# Minibinder design against a DsrE/DsrF-like family protein

The target is a DsrE/DsrF-like family protein.

Target sequence: MGSQLKVLVILSSSDIDKILTGLLWSTNAFKYKWVSDLKLVFFGPSEKFLSLKDKRVLDALKQFLSYANQKPLACKFLAEQDGTLNELQTVSSELGIDVVYVGSKISSYLSEGYVPLVF

Starting binder: SKEEMEKYFEIFYAVFVAMIDEMGAGLSEADKAELRKMIYDKQKEKMKGVTSKKDMNAMFDELEIDMFKFIKAKQ

All structures and binding outcomes here are computed predictions; none comes from an assay.

## Contacts around target Ser111 and Phe43

Round 1 makes Y8L, M56L and K69M. Binder Tyr8 rests against target Ser111 and hydrogen-bonds to its backbone, Met56 grazes target Ser107 and Ser111, and Lys69 has no lasting partner. The trio is expected to enhance affinity, and this design becomes the parent for further mutations. Leu56 makes a backbone hydrogen bond with target Ser107 and binder Ile11 reaches target Pro116, while Leu8 and Met69 only skim the surface. No single mutation can be credited.

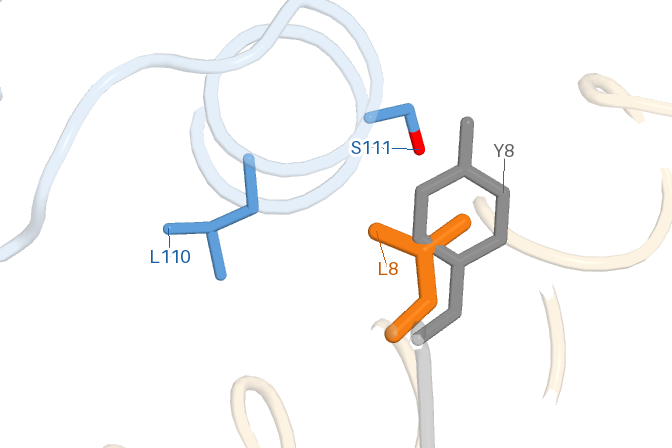
Y8L beside target Leu110 and Ser111, with the old side chain gray, the new orange and target residues blue. In every panel, a dashed line is a polar contact in that particular model; some don't hold up in repeat predictions, and the text doesn't count them.

Round 2 pairs E64D with M67Q, replacing two residues that lean on target Phe43. The result is a far poorer predicted binder. Asp64 keeps its contact but Gln67 does not, suggesting that the aromatic ring loses useful nonpolar cover.

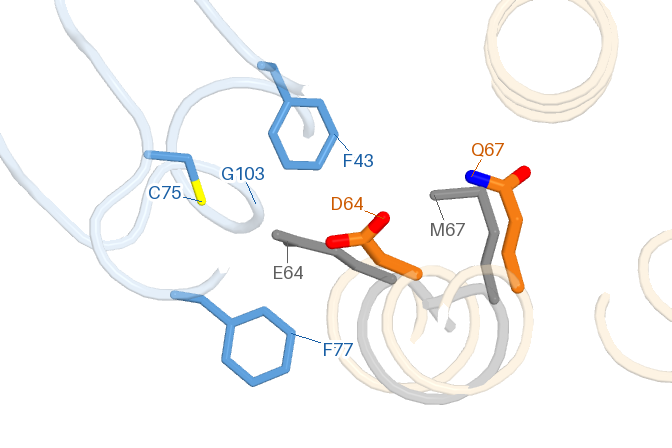
E64D and M67Q near target Phe43 and Phe77.

Round 3 tries F12V and E64R. Binder Phe12 covers target Ser107 and Leu110, and Glu64 meets target Phe43. Predicted affinity falls sharply. The binder cannot be placed reliably, so contacts offer no explanation.

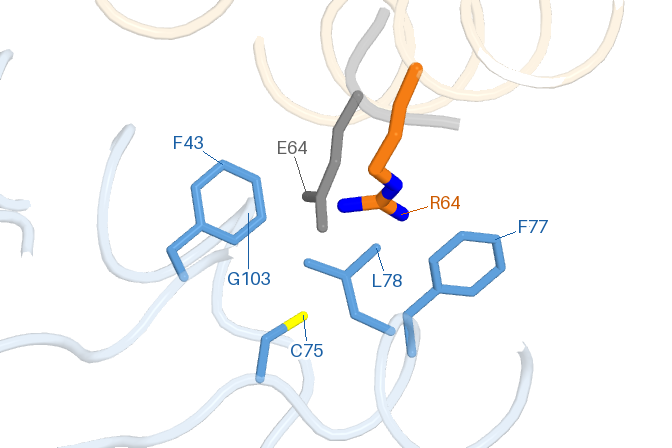
E64R near target Phe43 and Gly103.

Round 4 combines A18Q, D61N and F68L. Binder Ala18 touches target Val118, Asp61 meets target Gly103 and hydrogen-bonds to Ser104, and Phe68 lies against target Phe77, Leu78 and Gln81. Predicted affinity is essentially unchanged, and the parent stays. Gln18 retains its partner, Asn61 loosens, and Leu68 contacts target Phe43, Phe77 and Leu78. Leucine may substitute adequately for the ring, though opposing effects could cancel.

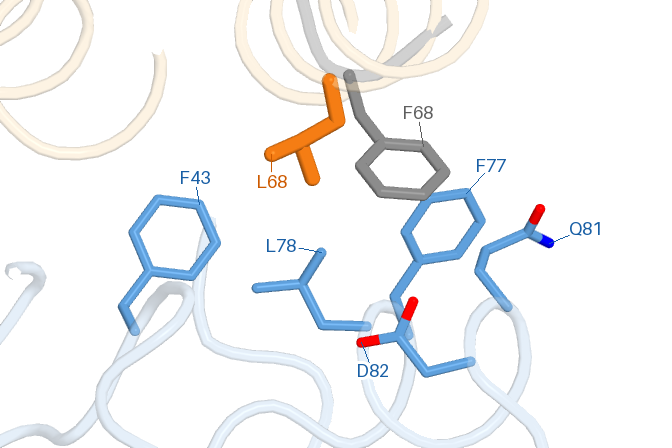
F68L among target Phe43, Phe77 and Leu78.

Round 5 makes L8Q, where leucine brushes target Leu110 and Ser111. The variant is a comparable predicted binder and is not kept. Gln8 makes equally light contact, which may be why polarity matters little here.

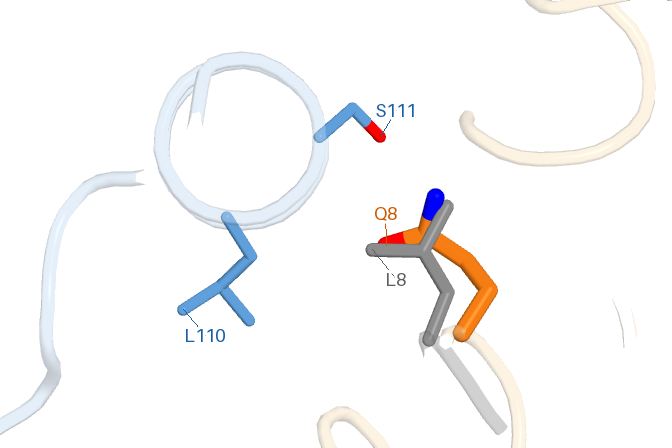
L8Q beside target Leu110 and Ser111.

## The target's Ile106 surface and Lys18 edge

Round 6 introduces F60I at a ring seated against target Gly103, Ile106 and Ser107. This alone is expected to reduce affinity greatly. Ile60 misses target Ile106, and binder Asp61 loses a hydrogen bond to target Ser104. The shorter, branched side chain probably cannot fill the ring's space.

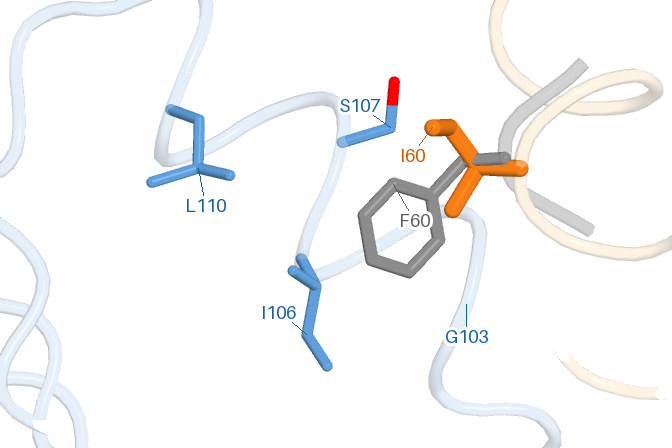
F60I facing target Gly103, Ile106 and Ser107.

Round 7 applies A18R, F60L and F68W, at residues contacting target Val118, Ile106 and the Phe77 patch, respectively. The design is a much poorer predicted binder. No trustworthy bound arrangement emerges, leaving the cause unresolved.

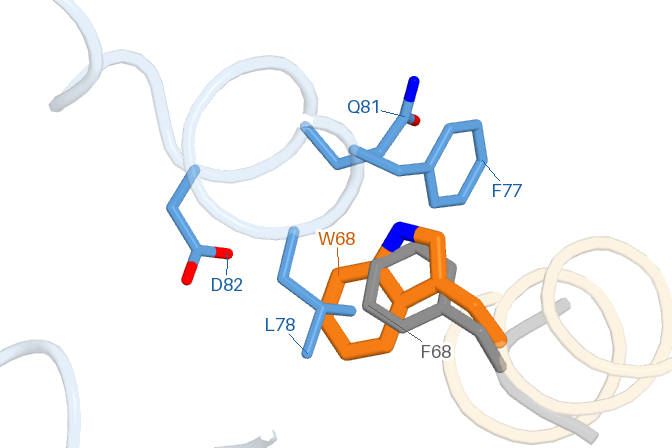
F68W near target Phe77, Leu78 and Gln81.

Round 8 tests E22K and M69V. Binder Glu22 touches target Ser12 and Phe119, hydrogen-bonds to Ser13 and forms a salt bridge with Lys18; binder Met69 grazes target Phe77 and Gln81. A large loss of affinity is predicted. Lys22 still meets target Ser13 and Phe119 but makes neither polar bond, and Val69 disengages. Repulsion from target Lys18 plausibly contributes.

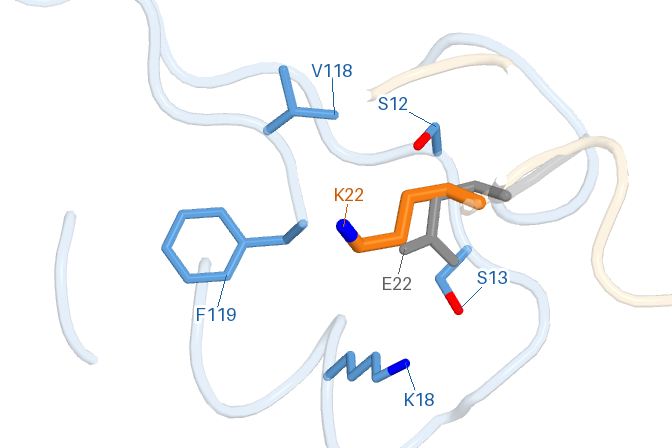
E22K near target Ser13, Lys18 and Phe119.

Round 9 brings V15L and E64N. Binder Val15 sits against target Leu110 and Pro116, and Glu64 against target Phe43. The pair is expected to reduce affinity substantially. Leu15 trades target Pro116 for Ile10, and although Asn64 still touches target Phe43, binder Met67 no longer does. Extra bulk at position 15 may shift how the helices sit.

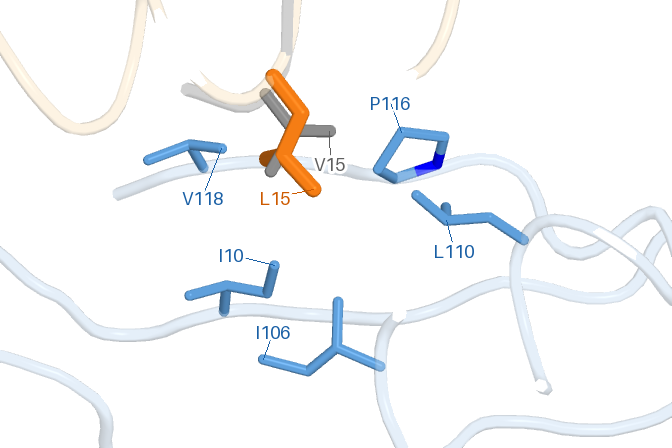
V15L among target Ile10, Leu110 and Pro116.

Round 10 makes E22S, replacing the partner of target Lys18. Predicted affinity holds steady, and the parent is retained. Ser22 hydrogen-bonds to target Ser12 and the backbones of Ser13 and Phe119, apparently compensating for the salt bridge.

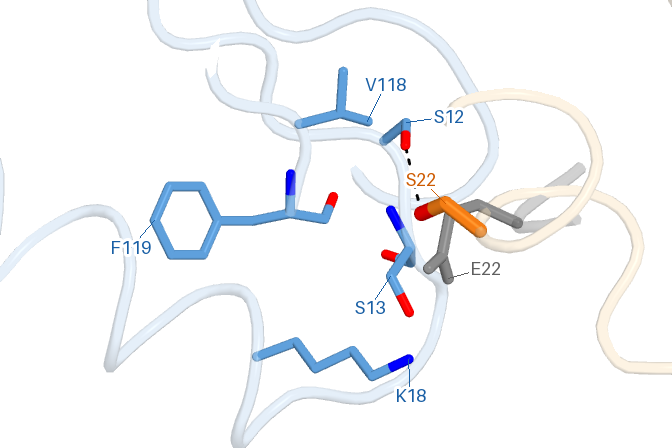
E22S beside target Ser12, Ser13 and Phe119.

## The target surface along binder helix 3

Round 11 combines A18M, K53Y and L56S. Binder Ala18 touches target Val118, Lys53 meets target Ser108 and pairs with Glu112, and Leu56 has a backbone hydrogen bond with target Ser107. Predicted binding is far weaker. Met18 keeps its contact, Tyr53 moves to target Ser111, and Ser56 makes only glancing contact. Losing the salt bridge and hydrogen bond may both count.

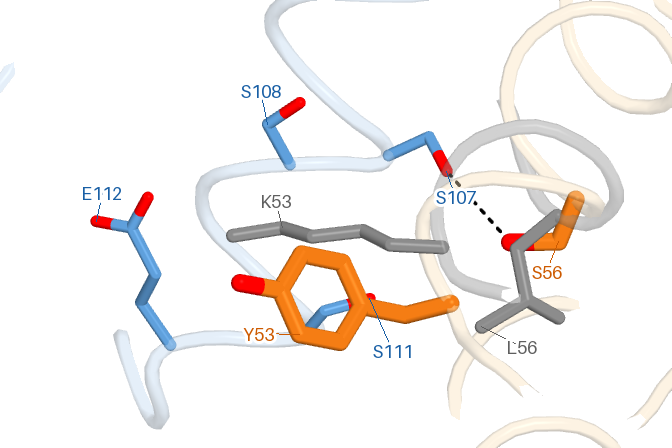
K53Y and L56S near target Ser107, Ser111 and Glu112.

Round 12 tries K7R and F68Y. Binder Lys7 has no stable contact, while Phe68 rests on target Phe77, Leu78 and Gln81. This is a better predicted binder and becomes the parent. Tyr68 preserves the ring's packing and adds a hydrogen bond to target Asp82, while binder Lys72 bonds to the backbone of target Gln81. Since Arg7 remains unengaged, the new hydroxyl is the likelier cause, though it is not tested alone.

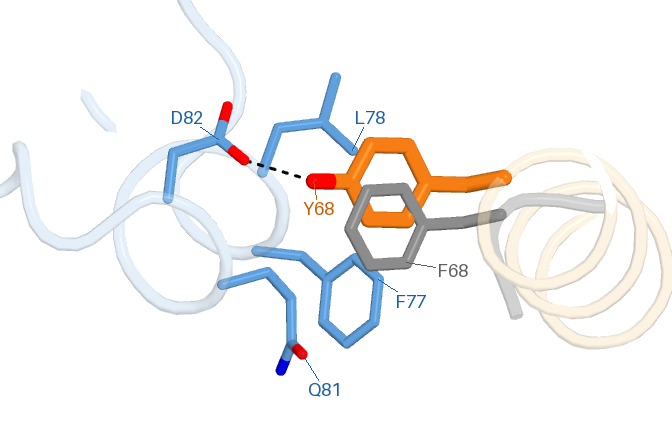
F68Y beside target Phe77, Gln81 and Asp82.

Round 13 makes E22Y, D61E and Y68N, at residues bonded to target Lys18, the Ser104 backbone and Asp82, respectively. These mutations are expected to reduce affinity severely. Without a dependable model of the complex, the loss cannot be traced to particular contacts.

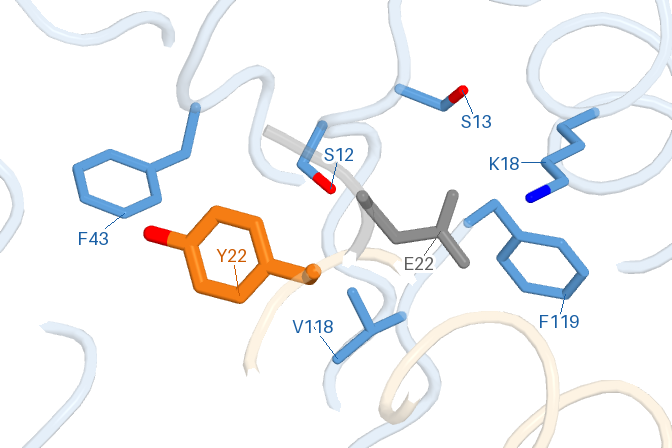
E22Y near target Ser13, Lys18 and Phe119.

Round 14 pairs F60L with D61P. Binder Phe60 spans target Gly103, Ile106 and Ser107, and Asp61 bonds to the backbone of target Ser104. The variant is a poorer predicted binder. Leu60 retains only target Ser107, and Pro61 stays in contact without the hydrogen bond. Reduced packing probably contributes, and proline may also strain the helix.

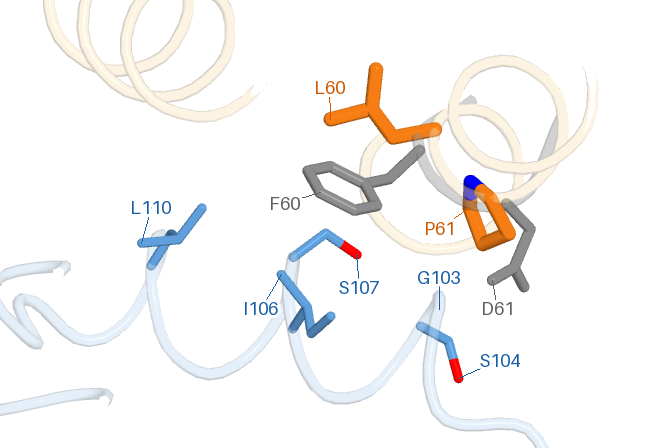
F60L and D61P facing target Gly103, Ser104 and Ile106.

## The polar edges and the Phe43 centre

Round 15 makes E22D, where glutamate contacts target Ser13, Lys18 and Phe119. Little change in affinity is predicted, so the parent keeps Glu22. Asp22 maintains the salt bridge and hydrogen-bonds to target Ser12, suggesting that either acid suits this polar site.

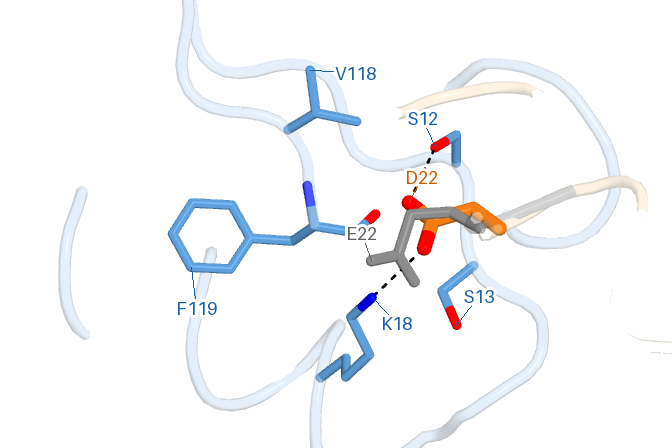
E22D beside target Ser12, Ser13 and Lys18.

Round 16 introduces L8P and Y68D. Binder Leu8 skims target Leu110 and Ser111, while Tyr68 covers the target's Phe77 patch and bonds to Asp82. Predicted affinity drops steeply, and the binder's placement is uncertain. Contacts cannot explain this, but proline could disturb helix 1 and aspartate could repel target Asp82.

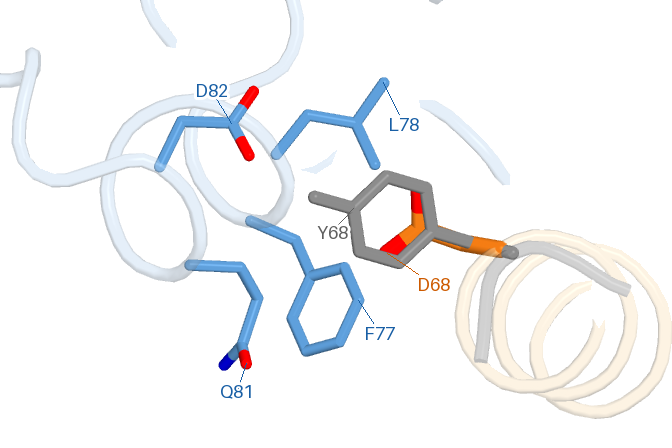
Y68D, overlaid on the parent's pose, near target Phe77 and Asp82.

Round 17 combines N57T, E64N and Y68E. Binder Asn57 hydrogen-bonds to target Ser107 and Ser108, Glu64 touches target Phe43 and bonds to the Gly103 backbone, and Tyr68 occupies the target's Phe77 patch. The outcome is a far poorer predicted binder. All three positions lose their hydrogen bonds: Thr57 and Asn64 merely rest on target Ser104 and Phe43, and Glu68 scarcely reaches target Leu78. The polar and packing losses probably add up.

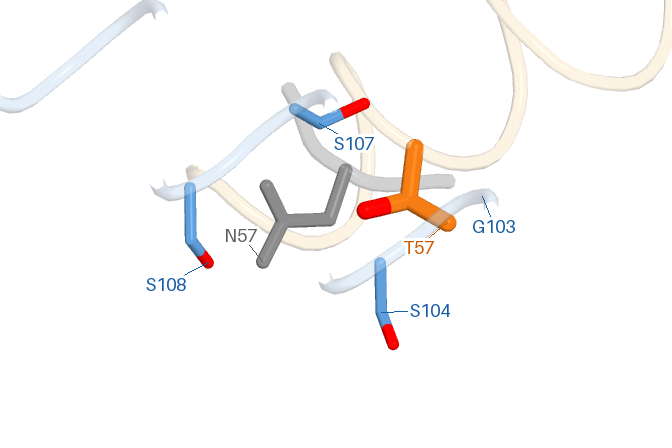
N57T near target Ser104, Ser107 and Ser108.

Round 18 tests E22R, L56H and F60K. Binder Glu22 pairs with target Lys18, Leu56 brushes target Ser107 and Ser111, and Phe60 covers target Ile106. The set is expected to reduce affinity markedly. No reliable complex is available, so charge repulsion at position 22 and a buried charge at 60 are only possible explanations.

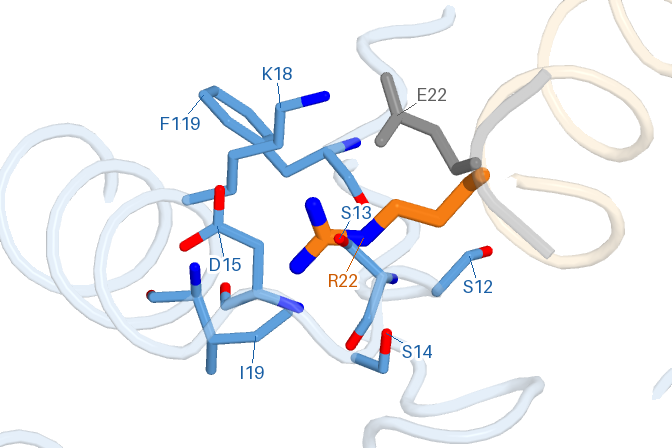
E22R, overlaid on the parent's pose, near target Ser13 and Lys18.

Round 19 makes E64M, where glutamate touches target Phe43 and bonds to the Gly103 backbone. This single mutation is expected to enhance affinity and is kept. Met64 nestles against target Phe43, Gly103 and Ile106, and binder Phe60 gains target Leu110, although binder Asp61 lets go of target Ser104. A long, flexible, nonpolar side chain likely fills this hydrophobic site without the cost of burying a charge.

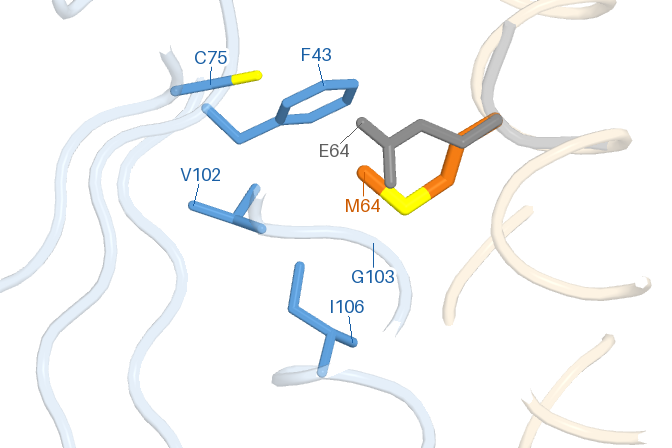
E64M among target Phe43, Gly103 and Ile106.

## The whole interface

The best design carries K7R, Y8L, M56L, E64M, F68Y and K69M. It is a far better predicted binder than the start, with a confidently modelled interface.

Final binder: SKEEMERLFEIFYAVFVAMIDEMGAGLSEADKAELRKMIYDKQKEKMKGVTSKKDLNAMFDELMIDMYMFIKAKQ

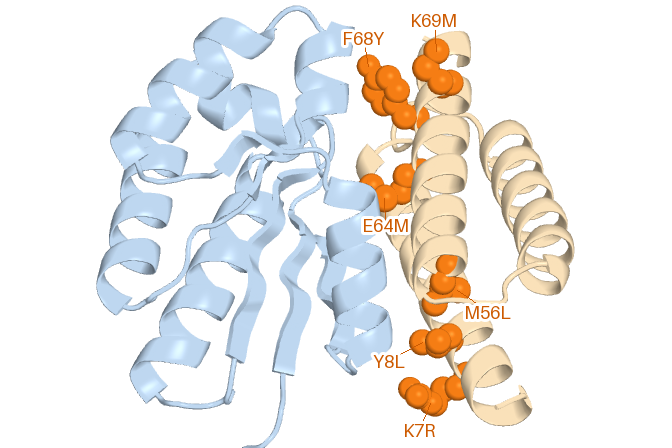
The final complex, with the target pale blue, the binder pale orange and side chains that differ from the start as orange spheres.

The predictions favor a hydrophobic centre over target Phe43, Ile106 and Leu110. Single mutations give the clearest support to phenylalanine at binder position 60 and methionine at 64. Binder Phe12, Val15, Met19, Met23 and Met67 extend this packing, though their individual contributions are untested. At 68, tyrosine appears best suited, covering target Phe77 and Leu78 while bonding to Asp82.

At the edges, the favored design keeps binder Lys53 opposite target Glu112, and binder Asn57 bonded to target Ser107 and Ser108. Position 22 accepts glutamate, aspartate or serine, and position 8 accepts leucine or glutamine.

The predictions argue against replacing the ring at 60. Less certainly, because these changes come only in combinations, they disfavor positive or aromatic residues at 22, short polar residues or arginine at 64, acids, asparagine or tryptophan at 68, and proline within either contacting helix.